Designing a nanobody against a PABC domain-containing protein

The target is a PABC domain-containing protein from Bilateria, and the sequence here may be just one domain of it. The site is mostly helical, mixing hydrophobic and charged side chains.

Target sequence: GRTVGGMVPAPVIEPAVHIKGQEPLTPSMLAAAPLLEQKQLLGERLYPLIQALHPNLAGKITGMLLEIDNSELLHMLESPESLHAKVEEAVAVLQAHQAKETSPKK

Starting nanobody: QVQLVESGGGLVQAGGSLRLSCAASGFSIDIYGVHWYRQAPGKEREWVAAISYNGGKTHYADSVKGRFTISRDNAKNTVYLQMNSLKPEDTAVYYCNVTEWGGPLGLVPYWGQGTQVTVSA

Structure prediction before any mutation:
Amino acid sequence: GRTVGGMVPAPVIEPAVHIKGQEPLTPSMLAAAPLLEQKQLLGERLYPLIQALHPNLAGKITGMLLEIDNSELLHMLESPESLHAKVEEAVAVLQAHQAKETSPKK
Amino acid sequence: QVQLVESGGGLVQAGGSLRLSCAASGFSIDIYGVHWYRQAPGKEREWVAAISYNGGKTHYADSVKGRFTISRDNAKNTVYLQMNSLKPEDTAVYYCNVTEWGGPLGLVPYWGQGTQVTVSA
């Protein structure tokens, strides 16, 4: 239960930012890996958070966001507000893209 | 079929310029970041440059910063690498790369076949 007497801090266990059971990423862990492996490590942590927000678009959104600088991505993993803002930007772009992909013969 | 095709490589004297192209077919690149890598004989493939899906952010390896410029033309489904002030150490096969996140499959990279750049002294 989440009910406590008196002052209650903001809910702590929102999975949109941090997935339990995964090792937190550090800049040094990323620097030790080749670029594609850096993207894989970040994507593994971002994808479930994005999937919770947009189940059907999560793969595409994750791919789009992986182009952001690592320091900003690491911040987004710790900040739901930052993550949600970037996800909504990506959704708008992706929806316009998908409308083009489903258009009649060009 | 999803395909990336690099072109524009060739033989050039040191100090010269080349413009590489990476043309995509079978999909639209307008939601994908595009990266350039290069591989010299006997060396590991190394990252060179990246451009975000909308062109808003570009990144470069230190060895090429100030000399190379990555750009994109989403209407032509093509990304470019303008290479100026070329040096013999830039000699390599250049590859473009698009990577998507395939859900439970994780990272799914797509590579072109490469284009040879040779810079003579």

All structures and outcomes here are computed, not measured, so the predicted effects on binding may be mistaken. Residues are numbered sequentially along each chain, without an antibody scheme. Each trial mutates the running best, initially the starting nanobody.

1. Problem: G103 in the binder's CDR3 grazes target Y47. What does G103K do? Solution: It underperforms the running best in silico and is dropped. Lysine still only grazes Y47, while the pose shifts and binder W111 meets target V8. The long, charged side chain may be hard to accommodate.

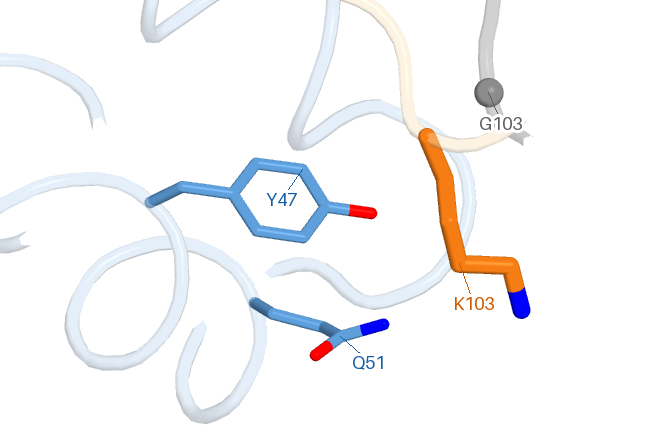
G103K near target Y47 and Q51, with the old side chain gray, the new one orange and target residues blue. These views use one predicted model apiece and draw its polar contacts as dashes; a bond that most other predictions lack is treated as absent in the text.

2. Problem: W101 in CDR3 rests against target Q40, G43, E44, Y47, G59, T62 and L66. How does W101F fare? Solution: The mutant underperforms in silico, so tryptophan stays. Phenylalanine retains only G43, Y47 and T62, suggesting that its smaller ring cannot span this surface.

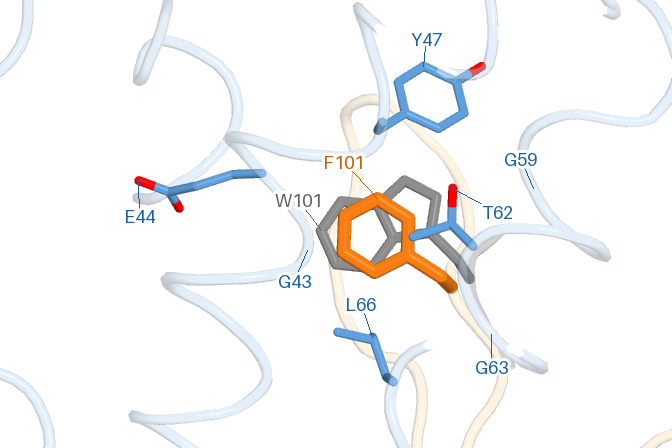
W101F among target G43, E44, Y47, G59, T62, G63 and L66.

3. Problem: What follows when W101S puts serine at that same broad contact? Solution: It underperforms by a wide margin in silico and is discarded. No reliable pose emerges, so new contacts cannot be assigned. The target's glycines probably leave room for a large, flat ring that anchors the binder.

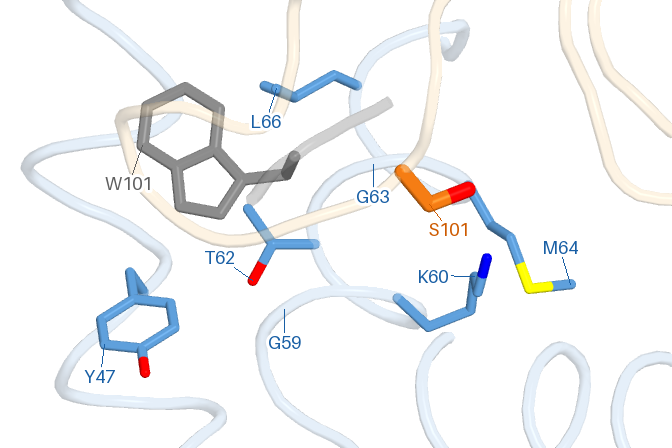
W101S with target Y47, G59, K60, T62, G63, M64 and L66.

4. Problem: S28 in CDR1 lightly brushes target H97 and E101. What comes of S28I? Solution: It outperforms the running best in silico and is carried forward. Isoleucine settles against target H97, K100 and E101. A likely reason is that the histidine ring and the carbon stems of charged residues offer surface for hydrophobic packing.

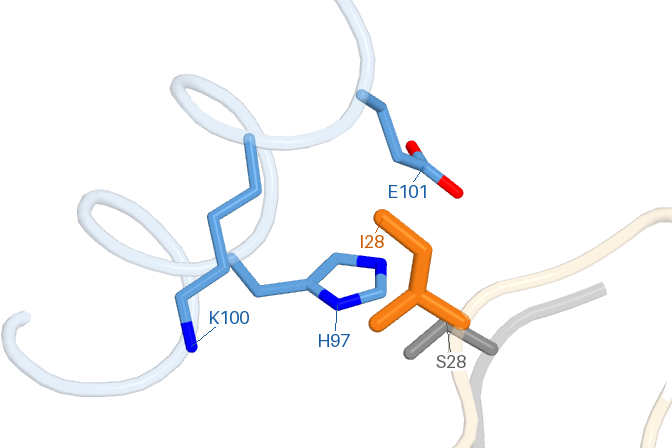
S28I beside target H97, K100 and E101.

5. Problem: With binder I28 now against target H97, K100 and E101, does I28L change anything? Solution: The two are about level in silico, and isoleucine stays. Leucine meets the same residues, so the position of the branch seems unimportant.

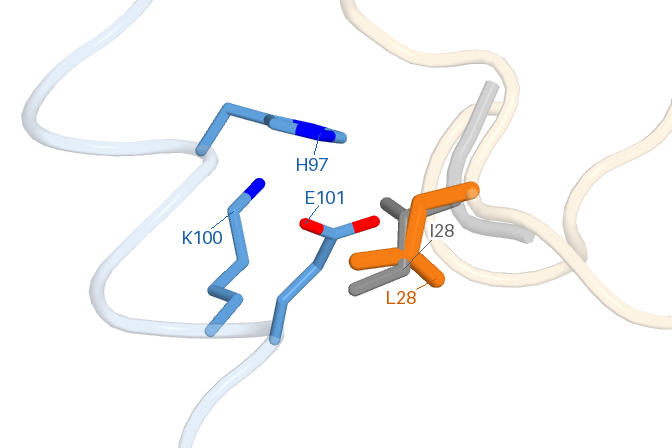
I28L beside target H97, K100 and E101.

6. Problem: P109 in CDR3 has no consistent contact with the target. How does P109I compare? Solution: This design outperforms in silico and becomes the running best. Isoleucine reaches target L36. That hydrophobic pairing apparently outweighs losses elsewhere: binder H35's hydrogen bond to target K39, and binder L107's packing against target Q40.

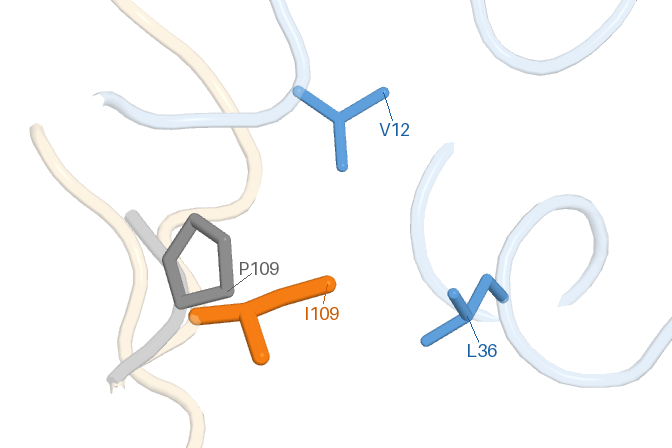
P109I with target V12 and L36.

7. Problem: D30 in CDR1 lies against target H97, hydrogen-bonds to it and forms a salt bridge with target K100. What is the effect of D30T? Solution: Little changes in silico, and aspartate is retained. Threonine only skims H97, but in a shifted pose binder H35 and H59 gain hydrogen bonds to target K39 and D69, respectively, which may compensate.

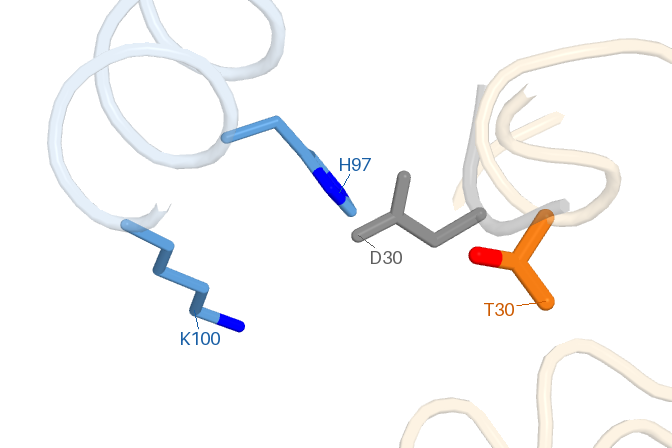
D30T beside target H97 and K100.

8. Problem: Binder G103 makes only glancing contact with target Y47. What about G103T? Solution: It roughly matches the running best in silico and is not adopted. Threonine sits against Y47, but the closer contact brings no evident advantage.

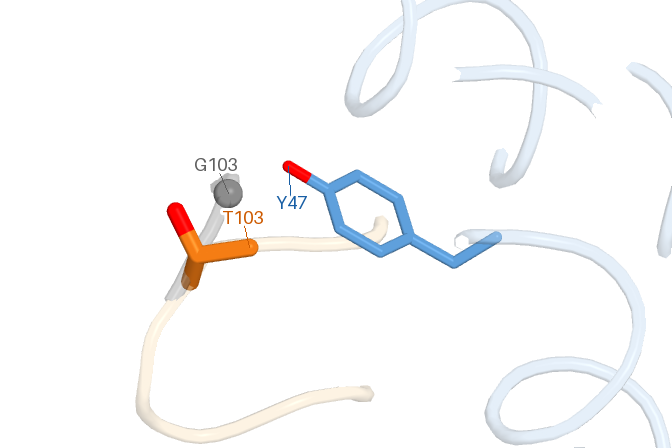
G103T beside target Y47.

9. Problem: L107 in CDR3 nestles against target L36 and K39, with a backbone hydrogen bond to target Q40. How does L107F perform? Solution: In silico it underperforms, so leucine stays. Phenylalanine keeps those contacts and adds target L66, while binder H59 gains a hydrogen bond to target D69. The contacts do not explain the decline, though the pose shifts, perhaps to fit the ring.

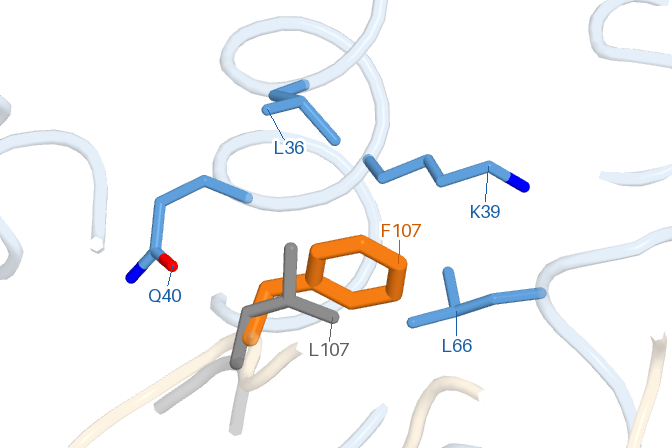
L107F among target L36, K39, Q40 and L66.

10. Problem: E100 in CDR3 forms a salt bridge with target K60. What happens when E100Q removes its charge? Solution: The result is a near tie in silico, and glutamate remains. The pose moves, glutamine scarcely reaches K60, and binder Y32 loses its hydrogen bond to that lysine. These polar links may contribute little overall.

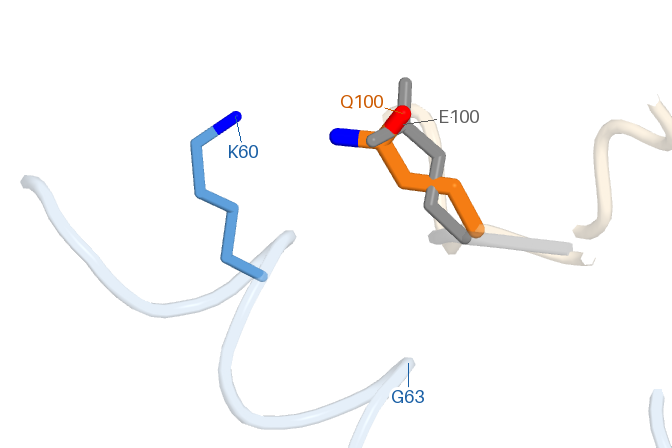
E100Q with target K60 and G63.

11. Problem: L107G removes the binder side chain lying against target L36 and K39. What results? Solution: The mutant underperforms heavily in silico and is rejected. Glycine holds no lasting contact, the pose changes, and binder I109 loses target L36. Binder Y37 reaches L36 and binder H59 hydrogen-bonds to the backbone of target E67, but these seem poor substitutes for leucine's packing.

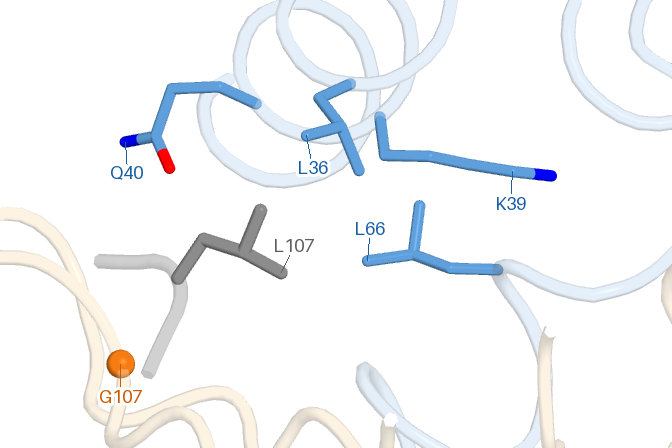
L107G with target L36, K39, Q40 and L66.

12. Problem: L107D puts a negative charge where the binder's leucine meets target L36 and K39. How does it fare? Solution: It greatly underperforms the running best in silico, and leucine is kept. Aspartate finds no stable partner, even in K39, and binder I109 leaves L36 as the pose shifts. This patch probably needs nonpolar surface, and burying a charge is costly.

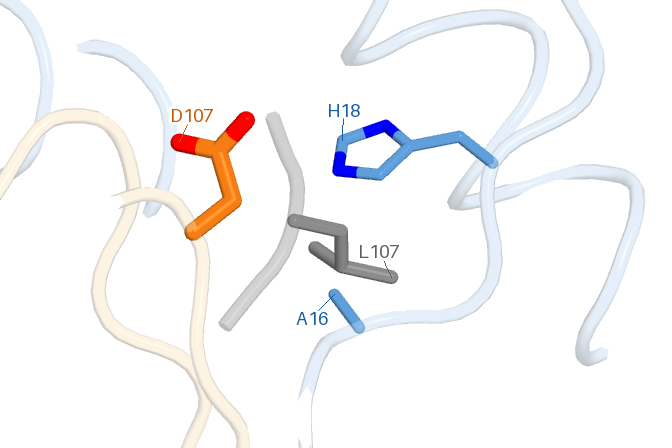
L107D with target A16 and H18.

13. Problem: What does L107I do to the same contact with target L36 and K39? Solution: It performs about equally in silico and is not carried forward. Isoleucine lies against L36, K39 and Q40 and preserves the backbone hydrogen bond. Together, the variants suggest that this position suits a medium-sized aliphatic side chain.

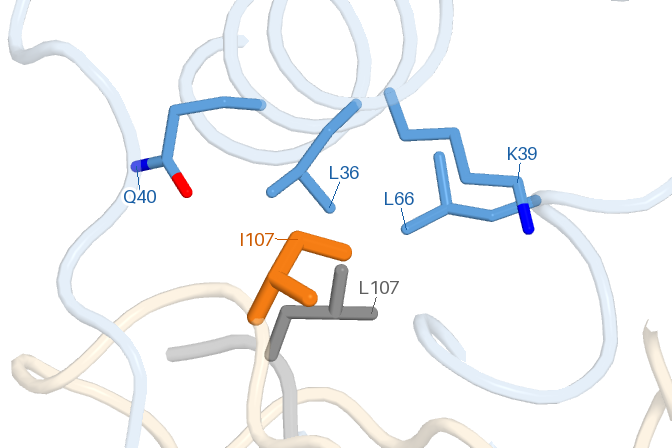
L107I among target L36, K39, Q40 and L66.

14. Problem: I109 in CDR3 leans on target L36. What follows from I109W? Solution: Tryptophan underperforms isoleucine in silico and is set aside. It still meets L36, but the pose moves, binder L107 loses L36, and binder H35 comes against target E67. The bulky ring may disturb how positions 107 and 109 share that leucine.

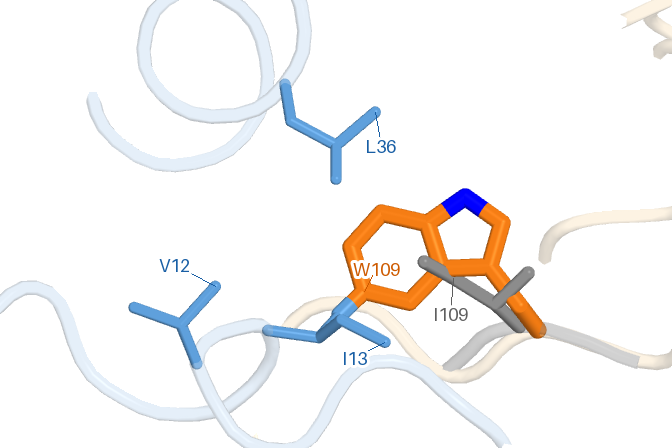
I109W with target V12, I13 and L36.

15. Problem: Binder D30 has its hydrogen bond to target H97 and salt bridge to target K100. How does D30Y compare? Solution: The mutation underperforms in silico, so aspartate stays. Tyrosine merely brushes both residues. In the altered pose, binder I31 loses target M64, binder Y53 trades target V93 for L65, and binder H59 hydrogen-bonds to target D69. Since threonine is tolerated, disturbed packing is a likelier cause than lost charge alone.

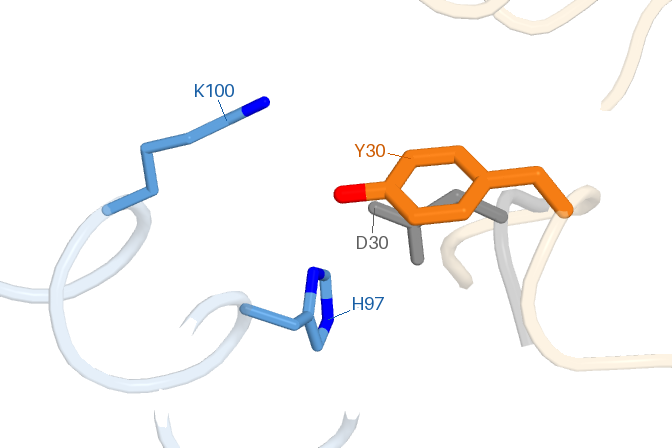
D30Y beside target H97 and K100.

16. Problem: G106 in CDR3 just grazes target Q40. What does G106F bring? Solution: It finishes about even with the running best in silico, and glycine stays. As the pose shifts, phenylalanine takes over binder L107's contacts with target L36, K39 and Q40, and also reaches L66. Binder P104 and H59 gain hydrogen bonds to target Q40 and E67, respectively. One hydrophobic residue seems largely to replace another.

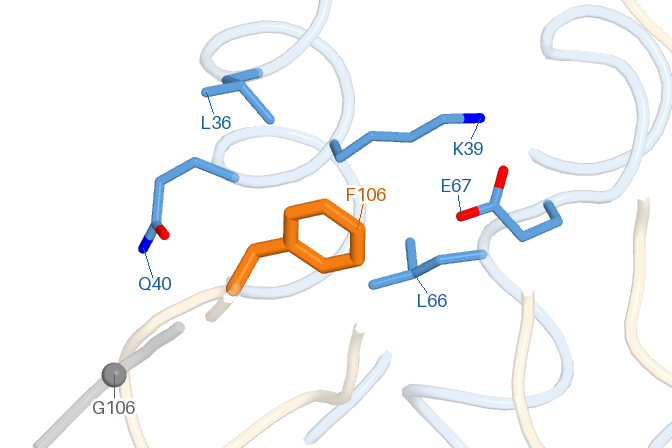
G106F among target L36, K39, Q40, L66 and E67.

17. Problem: Y53 in CDR2 rests on target M64 and V93. What is the outcome of Y53W? Solution: It outperforms the running best in silico and is kept. Tryptophan retains those contacts, adds target E67 and A90, and hydrogen-bonds to the M64 backbone. The pose adjusts, with binder H59 and T99 gaining hydrogen bonds to target D69 and K39, respectively. The indole probably suits this patch by combining a broad face with a hydrogen-bond donor.

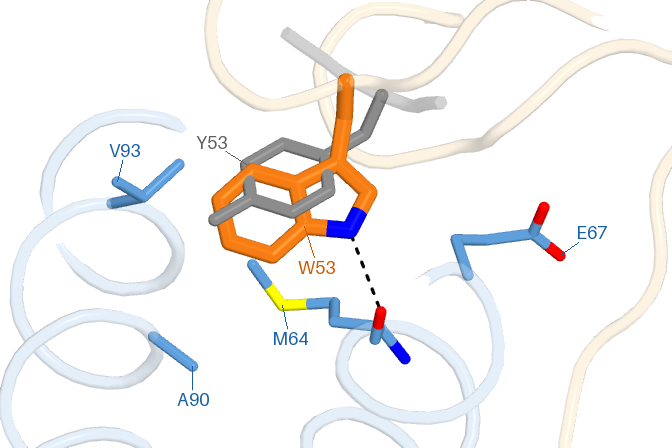
Y53W among target M64, E67, A90 and V93.

18. Problem: Binder G106 still only skims target Q40. How does G106R do? Solution: Performance is essentially unchanged in silico, so glycine remains. Arginine also just skims Q40, although binder P104 meets target Y47, and binder L105 meets target E44 and makes a backbone hydrogen bond to Q40. The contacts do not explain why these additions yield no gain.

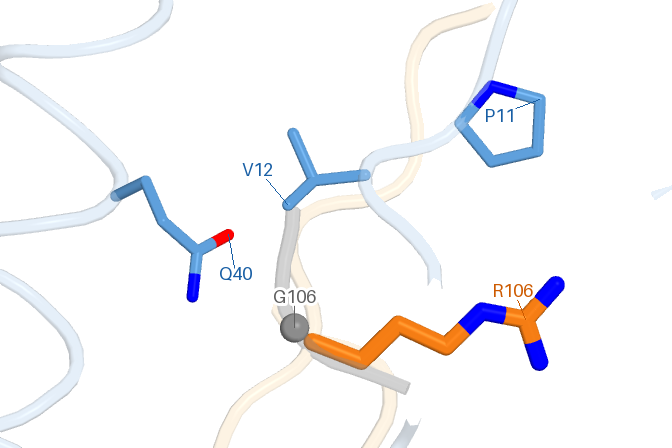
G106R with target P11, V12 and Q40.

The overall best design is S28I/Y53W/P109I. It far outperforms the starting nanobody in silico, and its interface is predicted with confidence.

Final sequence: QVQLVESGGGLVQAGGSLRLSCAASGFIIDIYGVHWYRQAPGKEREWVAAISWNGGKTHYADSVKGRFTISRDNAKNTVYLQMNSLKPEDTAVYYCNVTEWGGPLGLVIYWGQGTQVTVSA

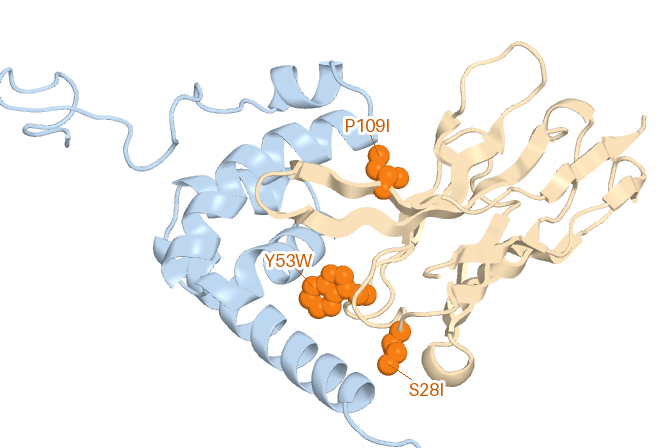
The whole final complex, with the target pale blue, the binder pale orange and side chains that differ from the start as orange spheres.

For this target, the predictions favor hydrophobic side chains sized to each patch. Binder position 101 calls for tryptophan, spanning the surface around target G43, Y47 and T62, and position 53 favors another over target M64, A90 and V93. Medium aliphatic residues do best elsewhere: leucine or isoleucine at 107 and isoleucine at 109 around target L36, and isoleucine or leucine at 28 against target H97, K100 and E101. Binder I31 and W47 add modelled packing, and Y32, H35, H59 and T99 add hydrogen bonds, though no trial mutates them.

The salt bridges from binder D30 and E100 appear replaceable, and extra contacts from 103 or 106 bring no predicted gain. The predictions argue most strongly against serine at 101 and glycine or aspartate at 107. They also disfavor phenylalanine at 101, lysine at 103, and the aromatic rings tried at 30, 107 and 109.